The target is a heat-shock protein from Alphaproteobacteria, possibly a single domain of it.

Target sequence: MKVFHVSIISKKTLSANHNRLDKWLWHARFFRTRGLAQQLCKKQIIRVNGVRVIKANTTIKKDDILTFPKGNKIIVIKIIEIPKTRLSAKNSISLFEEVKL

Starting nanobody, numbered sequentially along the chain: QVQLQESGGGLVQAGGSLRLSCTASGRTFSTNPMGWFRQAPGKEREFVATVTAFIGMTDYADSVKGRFTISRDNAKNTVYLQMNSLKPEDTAVYYCAAKDRRYRNYLNPSYYWGQGTQVTVSS

The two are predicted to dock like this:
């Protein structure tokens, strides 16, 4: 009973932590640091499924479409996977697919 | 029958440059990320560089940043690796790779592989 409650709480906390938009952008290596990804989210210039992100802790899910600027380009991608840890360069390109609009 | 064909390998002195090319046939990869890997004798195959299909976002292994540049020409179904300031430790067989989008497991990504081209950098 006690162990069951702790396990449920731990899983919920871990899941919510890794589903954040700012964390995912960092995991996918769109930004060098998590702080840069957070700053972009706070500027409210990112769209998730066409809707502008309003909250810094926005939760994302697989198949969400992200639209945001980076440099002089507008990036449109589909989320394929949401990892629990930051991946190497060779594996991070598997976290998303480019969307041609 | 998907085929990736590398070219441009060879022997070069340390400090020199080489440009590798990889042309795909049997299908287009205009929507697939492409990249380069290398394998030195007695070592595991390691990542070198990758480029996305049309955004043009690139990434590199730390050991080659600032010396190697990946690019692609989707009209020619070709990816390039410009290798500058070559060092003896860059000696390896270089493999072209295209991401296999049918397999979405990011922990074990699948690639189509070329046959490889030898790059040898003498001291």
């Amino acid at each position: 009973m006690k162990v069951f409650h702790v396990s449920i709480i731990s899983k919920k906390t871990l899941s919510a932590n890794h589903n954040r938009l700012d964390k995912w952008l960092w995991h996918a290596r769109f930004f060098r640091t998590r702080g840069l990804a957070q700053q972009l989210c706070k500027k409210q210039i990112i769209r998730v499924n066409g809707v502008r992100v309003i909250k810094a802790n926005t939760t994302i899910k697989k198949d969400d479409i992200l639209t945001f600027p980076k440099g002089n380009k507008i990036i449109v991608i589909k989320i394929i996977e949401i990892p629990k840890t930051r991946l190497s360069a060779k594996n991070s390109i598997s976290l998303f697919e480019e969307v041609k609009l | 029958q998907v085929q990736l064909q590398e070219s441009g390998g060879g022997l070069v002195q340390a400090g020199g440059s080489l440009r590798l090319s990889c042309t795909a046939s049997g299908r287009t990869f205009s929507t697939n990320p492409m990249g380069w890997f290398r394998q030195a004798p007695g070592k595991e195959r390691e990542f070198v560089a990758t480029v996305t299909a049309f955004i043009g976002m690139t990434d590199y292994a730390d050991s080659v940043k600032g010396r190697f540049t990946i690019s692609r020409d989707n009209a020619k179904n070709t990816v390039y690796l410009q290798m500058n300031s070559l060092k003896p430790e860059d000696t390896a067989v270089y493999y072209c790779a295209a991401k296999d989008r049918r397999y979405r497991n990011y922990l074990n990504p699948s690639y189509y592989w070329g046959q490889g081209t030898q790059v040898t950098v003498s001291s």

All structures and outcomes here are computed predictions, and none has been checked by experiment.

## Round 1: F54W and R101N

The starting design is the first reference. Its Phe54, in CDR2, rests against target Glu98 and Lys100 and hydrogen-bonds to Glu98 through its backbone, while Arg101, in CDR3, forms a salt bridge with target Glu97. With F54W and R101N, the predicted interface is worse than that of the reference.

The variant has no reliable pose. Asparagine cannot keep the salt bridge and tryptophan may be too bulky, but the two effects cannot be separated.

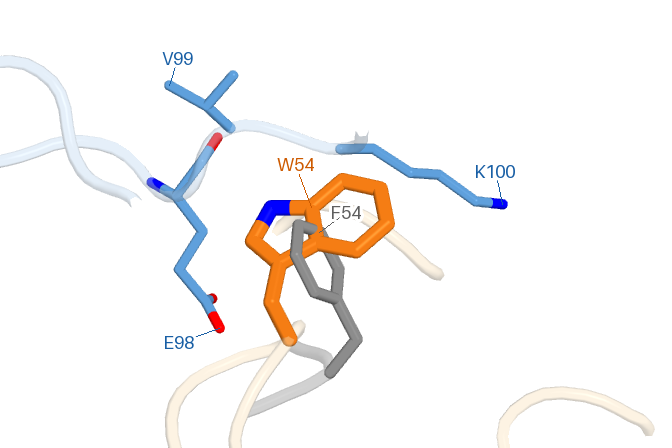
F54W overlaid on the reference pose near target Glu98, Val99 and Lys100, with the old side chain gray, the new one orange and target residues blue. Each close-up shows one of several predicted models, with close polar atoms joined by dashes; the text follows the consensus of the predictions, so the two can differ.

## Round 2: Y106W

Binder Tyr106, in CDR3, lies against target Glu81, Pro83, Leu87, Ser94 and Leu95. The Y106W swap modifies the binder, and its predicted affinity falls.

No dependable binding position emerges. Tryptophan is also aromatic, but its double ring may not fit a site that closely surrounds the tyrosine.

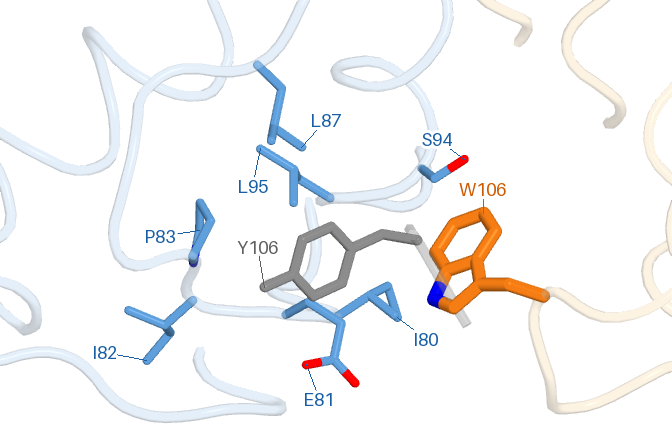
Y106W overlaid on the reference pose among target Glu81, Pro83, Leu87, Ser94 and Leu95.

## Round 3: A53Y and R101Y

Binder Ala53, in CDR2, makes a backbone hydrogen bond to target Glu98, and Arg101 pairs with target Glu97. If you make A53Y and R101Y, predicted binding goes down.

The placement of the variant is uncertain. The charge pair is removed again, and a large ring at 53 could disturb the backbone's approach to Glu98. Either might be responsible.

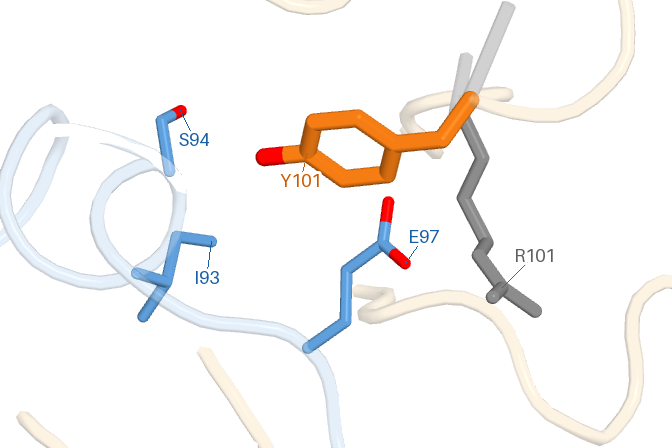
R101Y overlaid on the reference pose near target Ile93, Ser94 and Glu97.

## Round 4: G56H

Binder Gly56, in CDR2, only grazes target Lys73. With G56H, the modelled interface is better than that of the reference, and this variant becomes the new reference.

His56 also just brushes Lys73, and binder Lys99 loses its contact with target Ser94, so the contacts do not explain the gain. Replacing a flexible glycine may steady the loop.

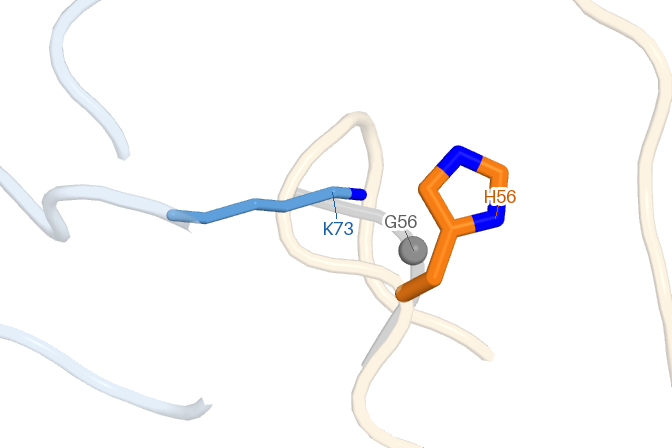
G56H beside target Lys73.

## Round 5: I55G and R101L

Binder Ile55, in CDR2, now sits against target Phe30 and Ile75, with a backbone hydrogen bond to Glu98. Arg101 still pairs with target Glu97. The binder takes I55G and R101L, and its computed affinity falls sharply.

No convincing pose remains. Glycine removes a side chain from a hydrophobic patch and leucine removes a charge, so two plausible anchors go at once.

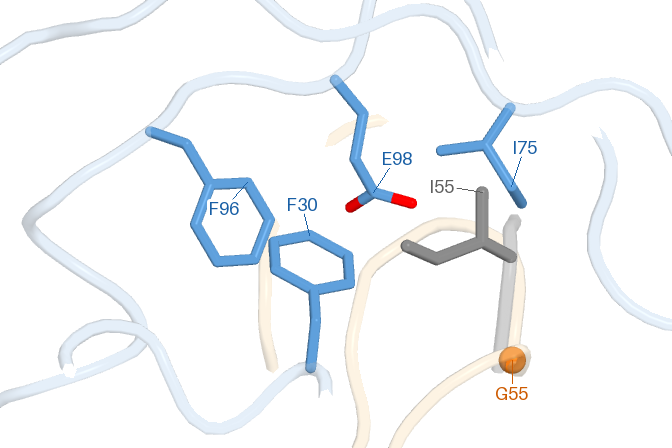
I55G overlaid on the reference pose near target Phe30, Ile75, Phe96 and Glu98.

## Round 6: Y111F

Binder Tyr111, in CDR3, makes only slight contact with target Lys90 and Ile93. If you make Y111F, predicted binding stays about where it was, and the reference keeps its tyrosine.

Phe111 settles against both residues, and binder Phe37 and Pro109 gain contact with Lys90. The hydroxyl appears dispensable, though the closer packing brings no clear benefit.

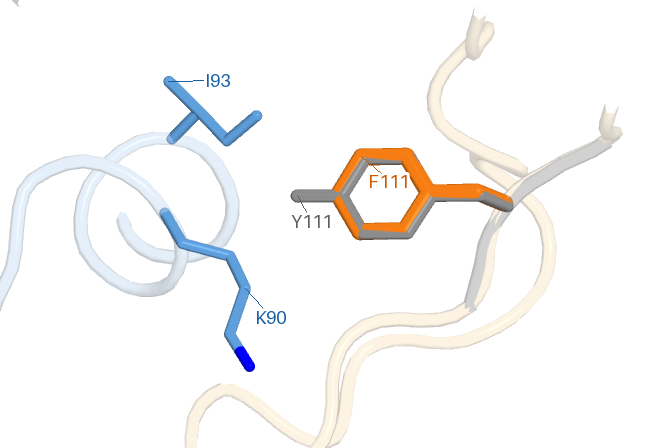
Y111F near target Lys90 and Ile93, with the old binder overlaid on the new pose.

## Round 7: P33A and Y106S

Binder Pro33, in CDR1, leans on target Ile93, and Tyr106 occupies the site lined by target Glu81, Pro83, Leu87, Ser94 and Leu95. With P33A and Y106S, the predicted interface is far worse than that of the reference.

The variant cannot be placed with confidence. Both swaps shrink side chains that cover nonpolar surface, which probably costs packing, and alanine may also loosen CDR1.

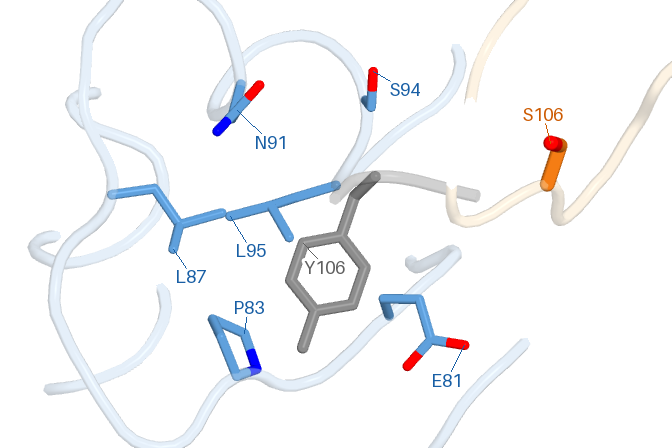
Y106S overlaid on the reference pose among target Glu81, Pro83, Leu87, Ser94 and Leu95.

## Round 8: M57E and Y111Q

Binder Met57, in CDR2, lies on target Phe30 and Phe96, while Tyr111 skims target Lys90 and Ile93. M57E and Y111Q go into the binder, and its expected affinity drops steeply.

There is no trustworthy pose. Burying a carboxylate against two phenylalanines is likely to be costly, although losing the ring at 111 may contribute too.

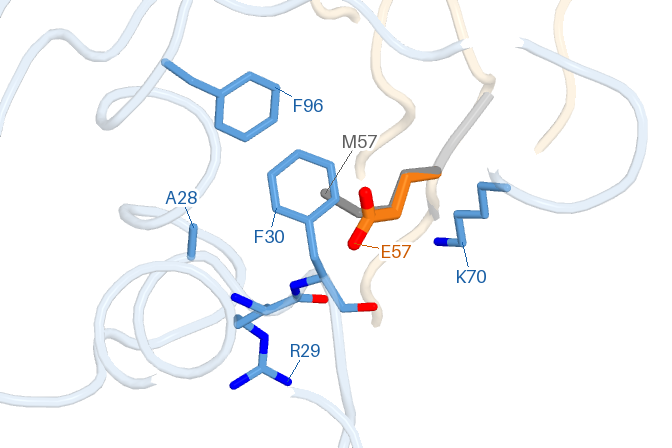
M57E overlaid on the reference pose near target Arg29, Phe30, Lys70 and Phe96.

## Round 9: R101L and R104P

Both of these CDR3 arginines form salt bridges with target Glu97 in the reference. Arg104 also touches target Ile80 and sits near the like charge of Lys78. If you make R101L and R104P, predicted binding goes down a long way.

The complex has no well-defined arrangement. Glu97 loses both partners and proline may bend the loop, which would outweigh any relief from repulsion by Lys78.

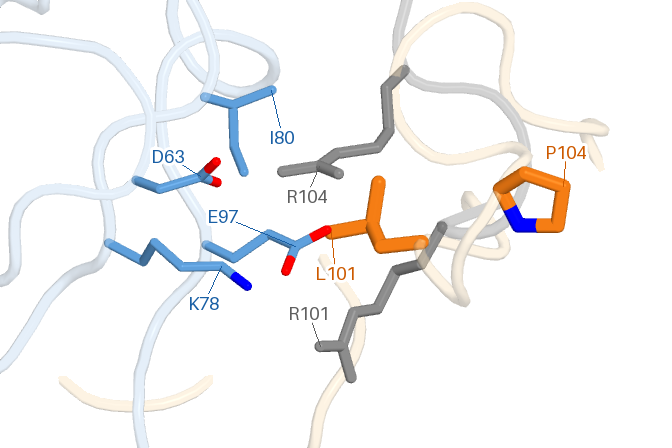
R104P and R101L overlaid on the reference pose near target Asp63, Lys78, Ile80 and Glu97.

## Round 10: I55F and Y111F

Binder Ile55 contacts target Phe30 and Ile75 and holds Glu98 through its backbone, while Tyr111 lightly meets target Lys90 and Ile93. With I55F and Y111F, the computed interface is far better than that of the reference. Both swaps join His56 in the new reference.

Phe55 lies across target Ile75, Val76 and Glu98, with backbone hydrogen bonds to Lys73 and Glu98. Nearby, binder Thr52 gains a hydrogen bond to Glu98 and Met57 reaches Ile75. Phe111 nestles against Lys90 and Ile93, and binder Phe37 meets Lys90.

Since Y111F alone changed little, I55F is the likelier source of the gain, though the two may cooperate. The ring seems to seat CDR2 more snugly against the target's strands.

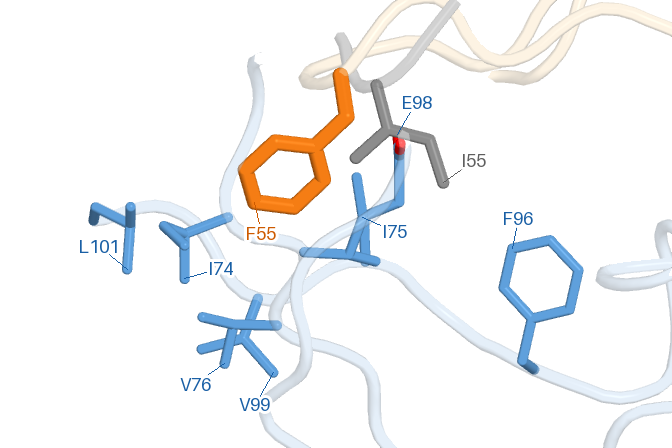
I55F near target Ile75, Val76, Phe96 and Glu98.

## Round 11: Y106F

Binder Tyr106 now contacts target Glu81, Pro83, Leu87 and Leu95. Y106F removes only its hydroxyl, and the predicted affinity falls sharply.

Phe106 keeps Glu81, Leu87 and Leu95 and picks up Ser94, but loses Pro83. The tyrosine shows no side-chain hydrogen bond, so the contacts only partly explain the drop. With tryptophan also disfavored, the site may need tyrosine's particular length and polar tip.

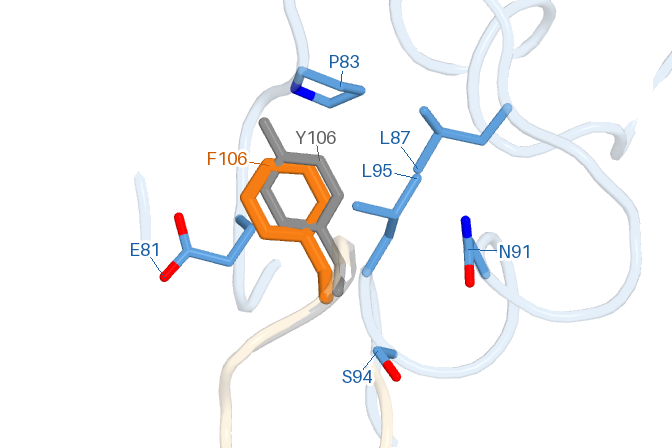
Y106F among target Glu81, Pro83, Leu87, Ser94 and Leu95.

## Round 12: Y106L and L107G

Binder Tyr106 fills the site around target Pro83, Leu87 and Leu95, and its neighbor Leu107 scarcely reaches target Asn91. If you make Y106L and L107G, modelled binding goes down heavily.

No reliable pose is found. Leucine lacks the ring's reach and glycine may slacken the loop, and either could account for the loss.

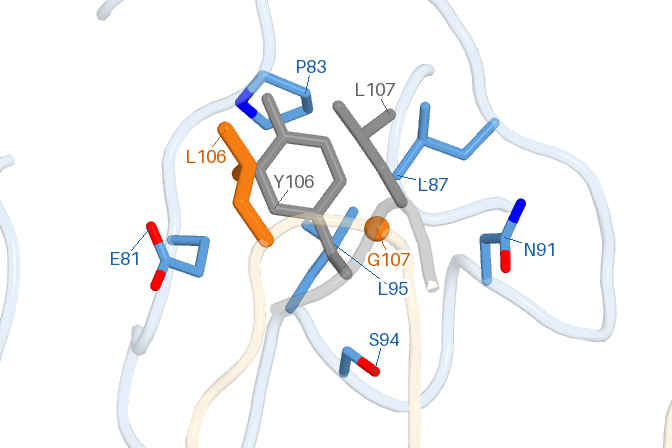
Y106L and L107G near target Glu81, Pro83, Leu87, Asn91 and Leu95.

## Round 13: F55M and R104V

Binder Phe55 covers target Ile75, Val76 and Glu98, while Arg104 touches target Ile80 and pairs with Glu97. With F55M and R104V, the predicted interface is much worse than that of the reference.

Met55 keeps the backbone hydrogen bonds to Lys73 and Glu98 but no longer reaches Val76. Val104 has no salt bridge and only brushes Ile80, Glu81 and Ser94. Both positions lose contacts, so the cost may be shared.

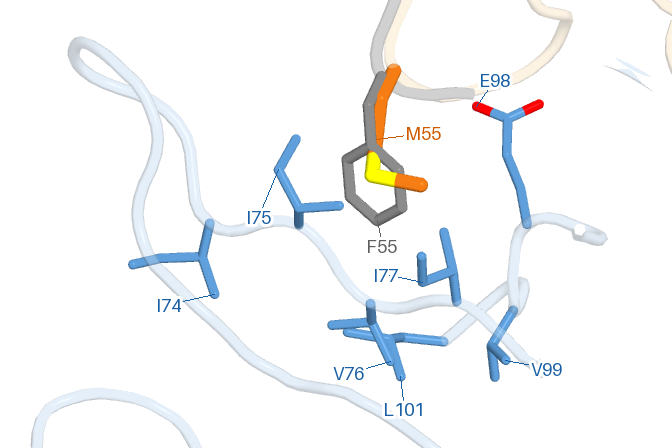
F55M near target Ile75, Val76 and Glu98.

## Round 14: H56Y

Binder His56 sits at the edge of the interface, just touching target Lys73 and Glu98. The binder is modified by H56Y, and its predicted affinity holds roughly steady. The reference keeps histidine.

Tyr56 makes the same faint contacts. That two different rings serve about equally fits the idea that this position shapes the loop more than it grips the target.

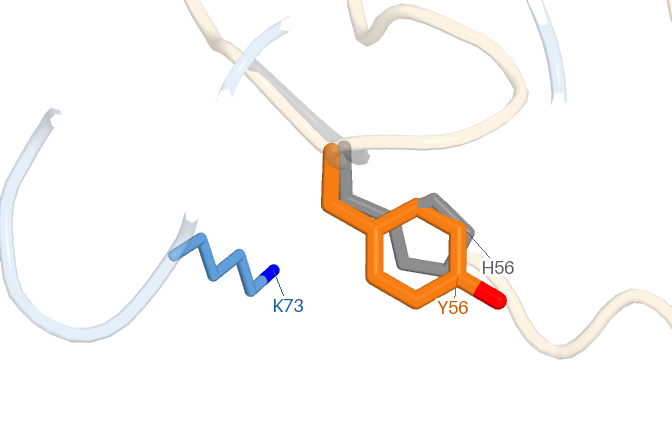
H56Y beside target Lys73.

## Round 15: H56D and Y106H

Binder His56 grazes target Lys73 and Glu98, and Tyr106 rests on target Glu81, Pro83, Leu87 and Leu95. If you make H56D and Y106H, computed binding goes down sharply.

Asp56 forms a salt bridge with Lys73, but His106 has no lasting contact with the target. Earlier single swaps make 106 the likelier cause, though aspartate is not tested alone. The new charge pair does not rescue the combination.

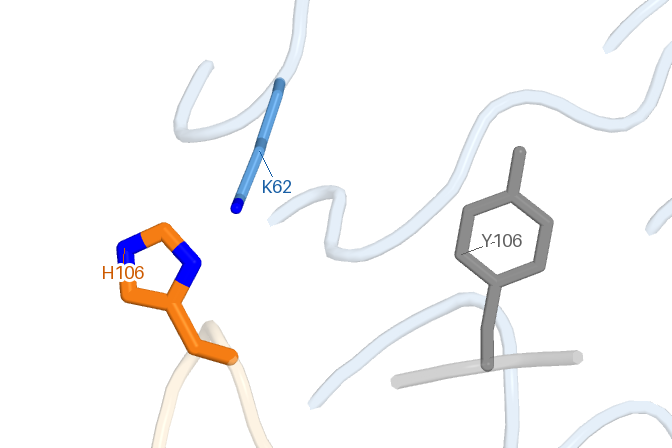
Y106H with target Lys62, the old binder overlaid on the new pose.

## Round 16: F54Y and M57Y

Binder Phe54 lies against target Glu98 and Lys100, and Met57 fits among target Phe30, Ile75, Phe96 and Glu98. With F54Y and M57Y, the expected interface is far worse than that of the reference.

Tyr54 keeps the old contacts. Tyr57 hydrogen-bonds to the backbone of Arg29 and touches Phe30 and Lys70, but leaves Ile75, Phe96 and Glu98. This points toward position 57, without isolating it: a rigid ring may not fit where flexible methionine does.

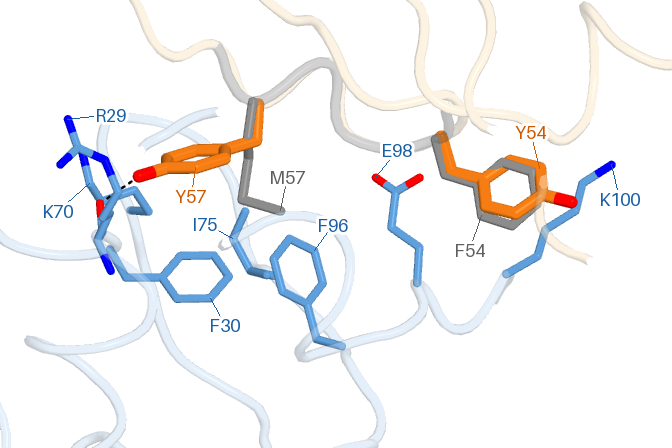
M57Y and F54Y near target Arg29, Phe30, Lys70, Ile75, Phe96, Glu98 and Lys100.

## Round 17: L107G

Binder Leu107, in CDR3, has only a glancing contact with target Asn91. L107G is made on its own, and predicted affinity falls steeply.

The variant has no dependable pose, which so small a contact cannot explain. Leu107 may support the loop that presents Tyr106. This swap could also have been enough to cause the loss in round 12.

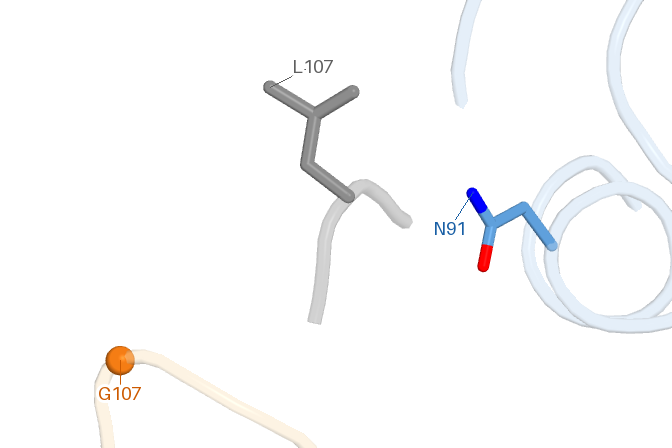
L107G overlaid on the reference pose beside target Asn91.

## Round 18: F54V and Y103N

Binder Phe54 touches target Glu98 and Lys100 and hydrogen-bonds to Glu98 through its backbone. Tyr103, in CDR3, has no consistent target contact. If you make F54V and Y103N, predicted binding goes up, and both swaps enter the reference.

Val54 keeps the same contacts, and Asn103 remains off the target. Position 54 apparently needs no ring, but the contacts neither explain the gain nor show which swap brings it.

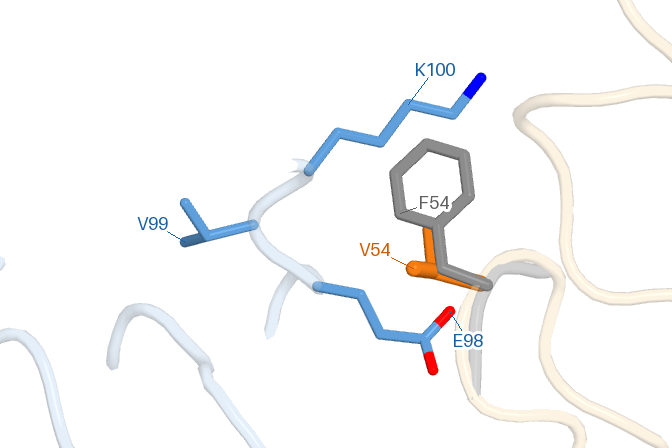
F54V near target Glu98, Val99 and Lys100.

## The overall best

The round 18 design carries F54V, I55F, G56H, Y103N and Y111F. It is predicted to bind far better than the start, and its modelled interface is a confident one.

Final sequence: QVQLQESGGGLVQAGGSLRLSCTASGRTFSTNPMGWFRQAPGKEREFVATVTAVFHMTDYADSVKGRFTISRDNAKNTVYLQMNSLKPEDTAVYYCAAKDRRNRNYLNPSFYWGQGTQVTVSS

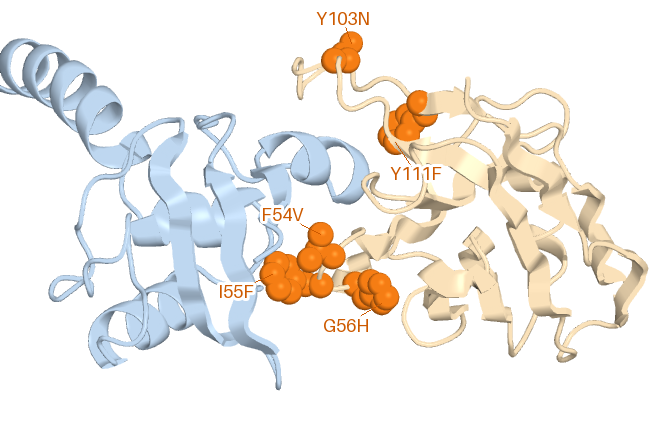
The whole final complex, with the target pale blue, the binder pale orange and side chains that differ from the start as orange spheres.

## What this target wants

The predictions favor a CDR2 whose backbone, at 53 to 55, hydrogen-bonds to target Glu98, helped by binder Thr52. They favor phenylalanine at 55 over target Ile75 and Val76, and flexible, nonpolar methionine at 57 against Phe30, Ile75 and Phe96. Valine suffices at 54, and histidine or tyrosine suits 56.

In CDR3, they favor tyrosine at 106 against target Glu81, Pro83, Leu87 and Leu95, with leucine beside it at 107. Arg101 pairs with target Glu97 and Arg104 lies on Ile80. Every variant lacking either arginine fares worse, though each also carries a second swap.

Position 111 accepts phenylalanine or tyrosine. In the final model it joins binder Phe37, Phe47, Thr50, Lys99 and Pro109 in covering the target helix at Ala89, Lys90 and Ile93, while binder Asp59 pairs with target Arg29.

The predictions argue most directly against replacing Tyr106, even with another aromatic, and against glycine at 107. On the weaker evidence of paired swaps, they also disfavor glycine or methionine at 55, glutamate or tyrosine at 57, and removing the positive charges near target Glu97.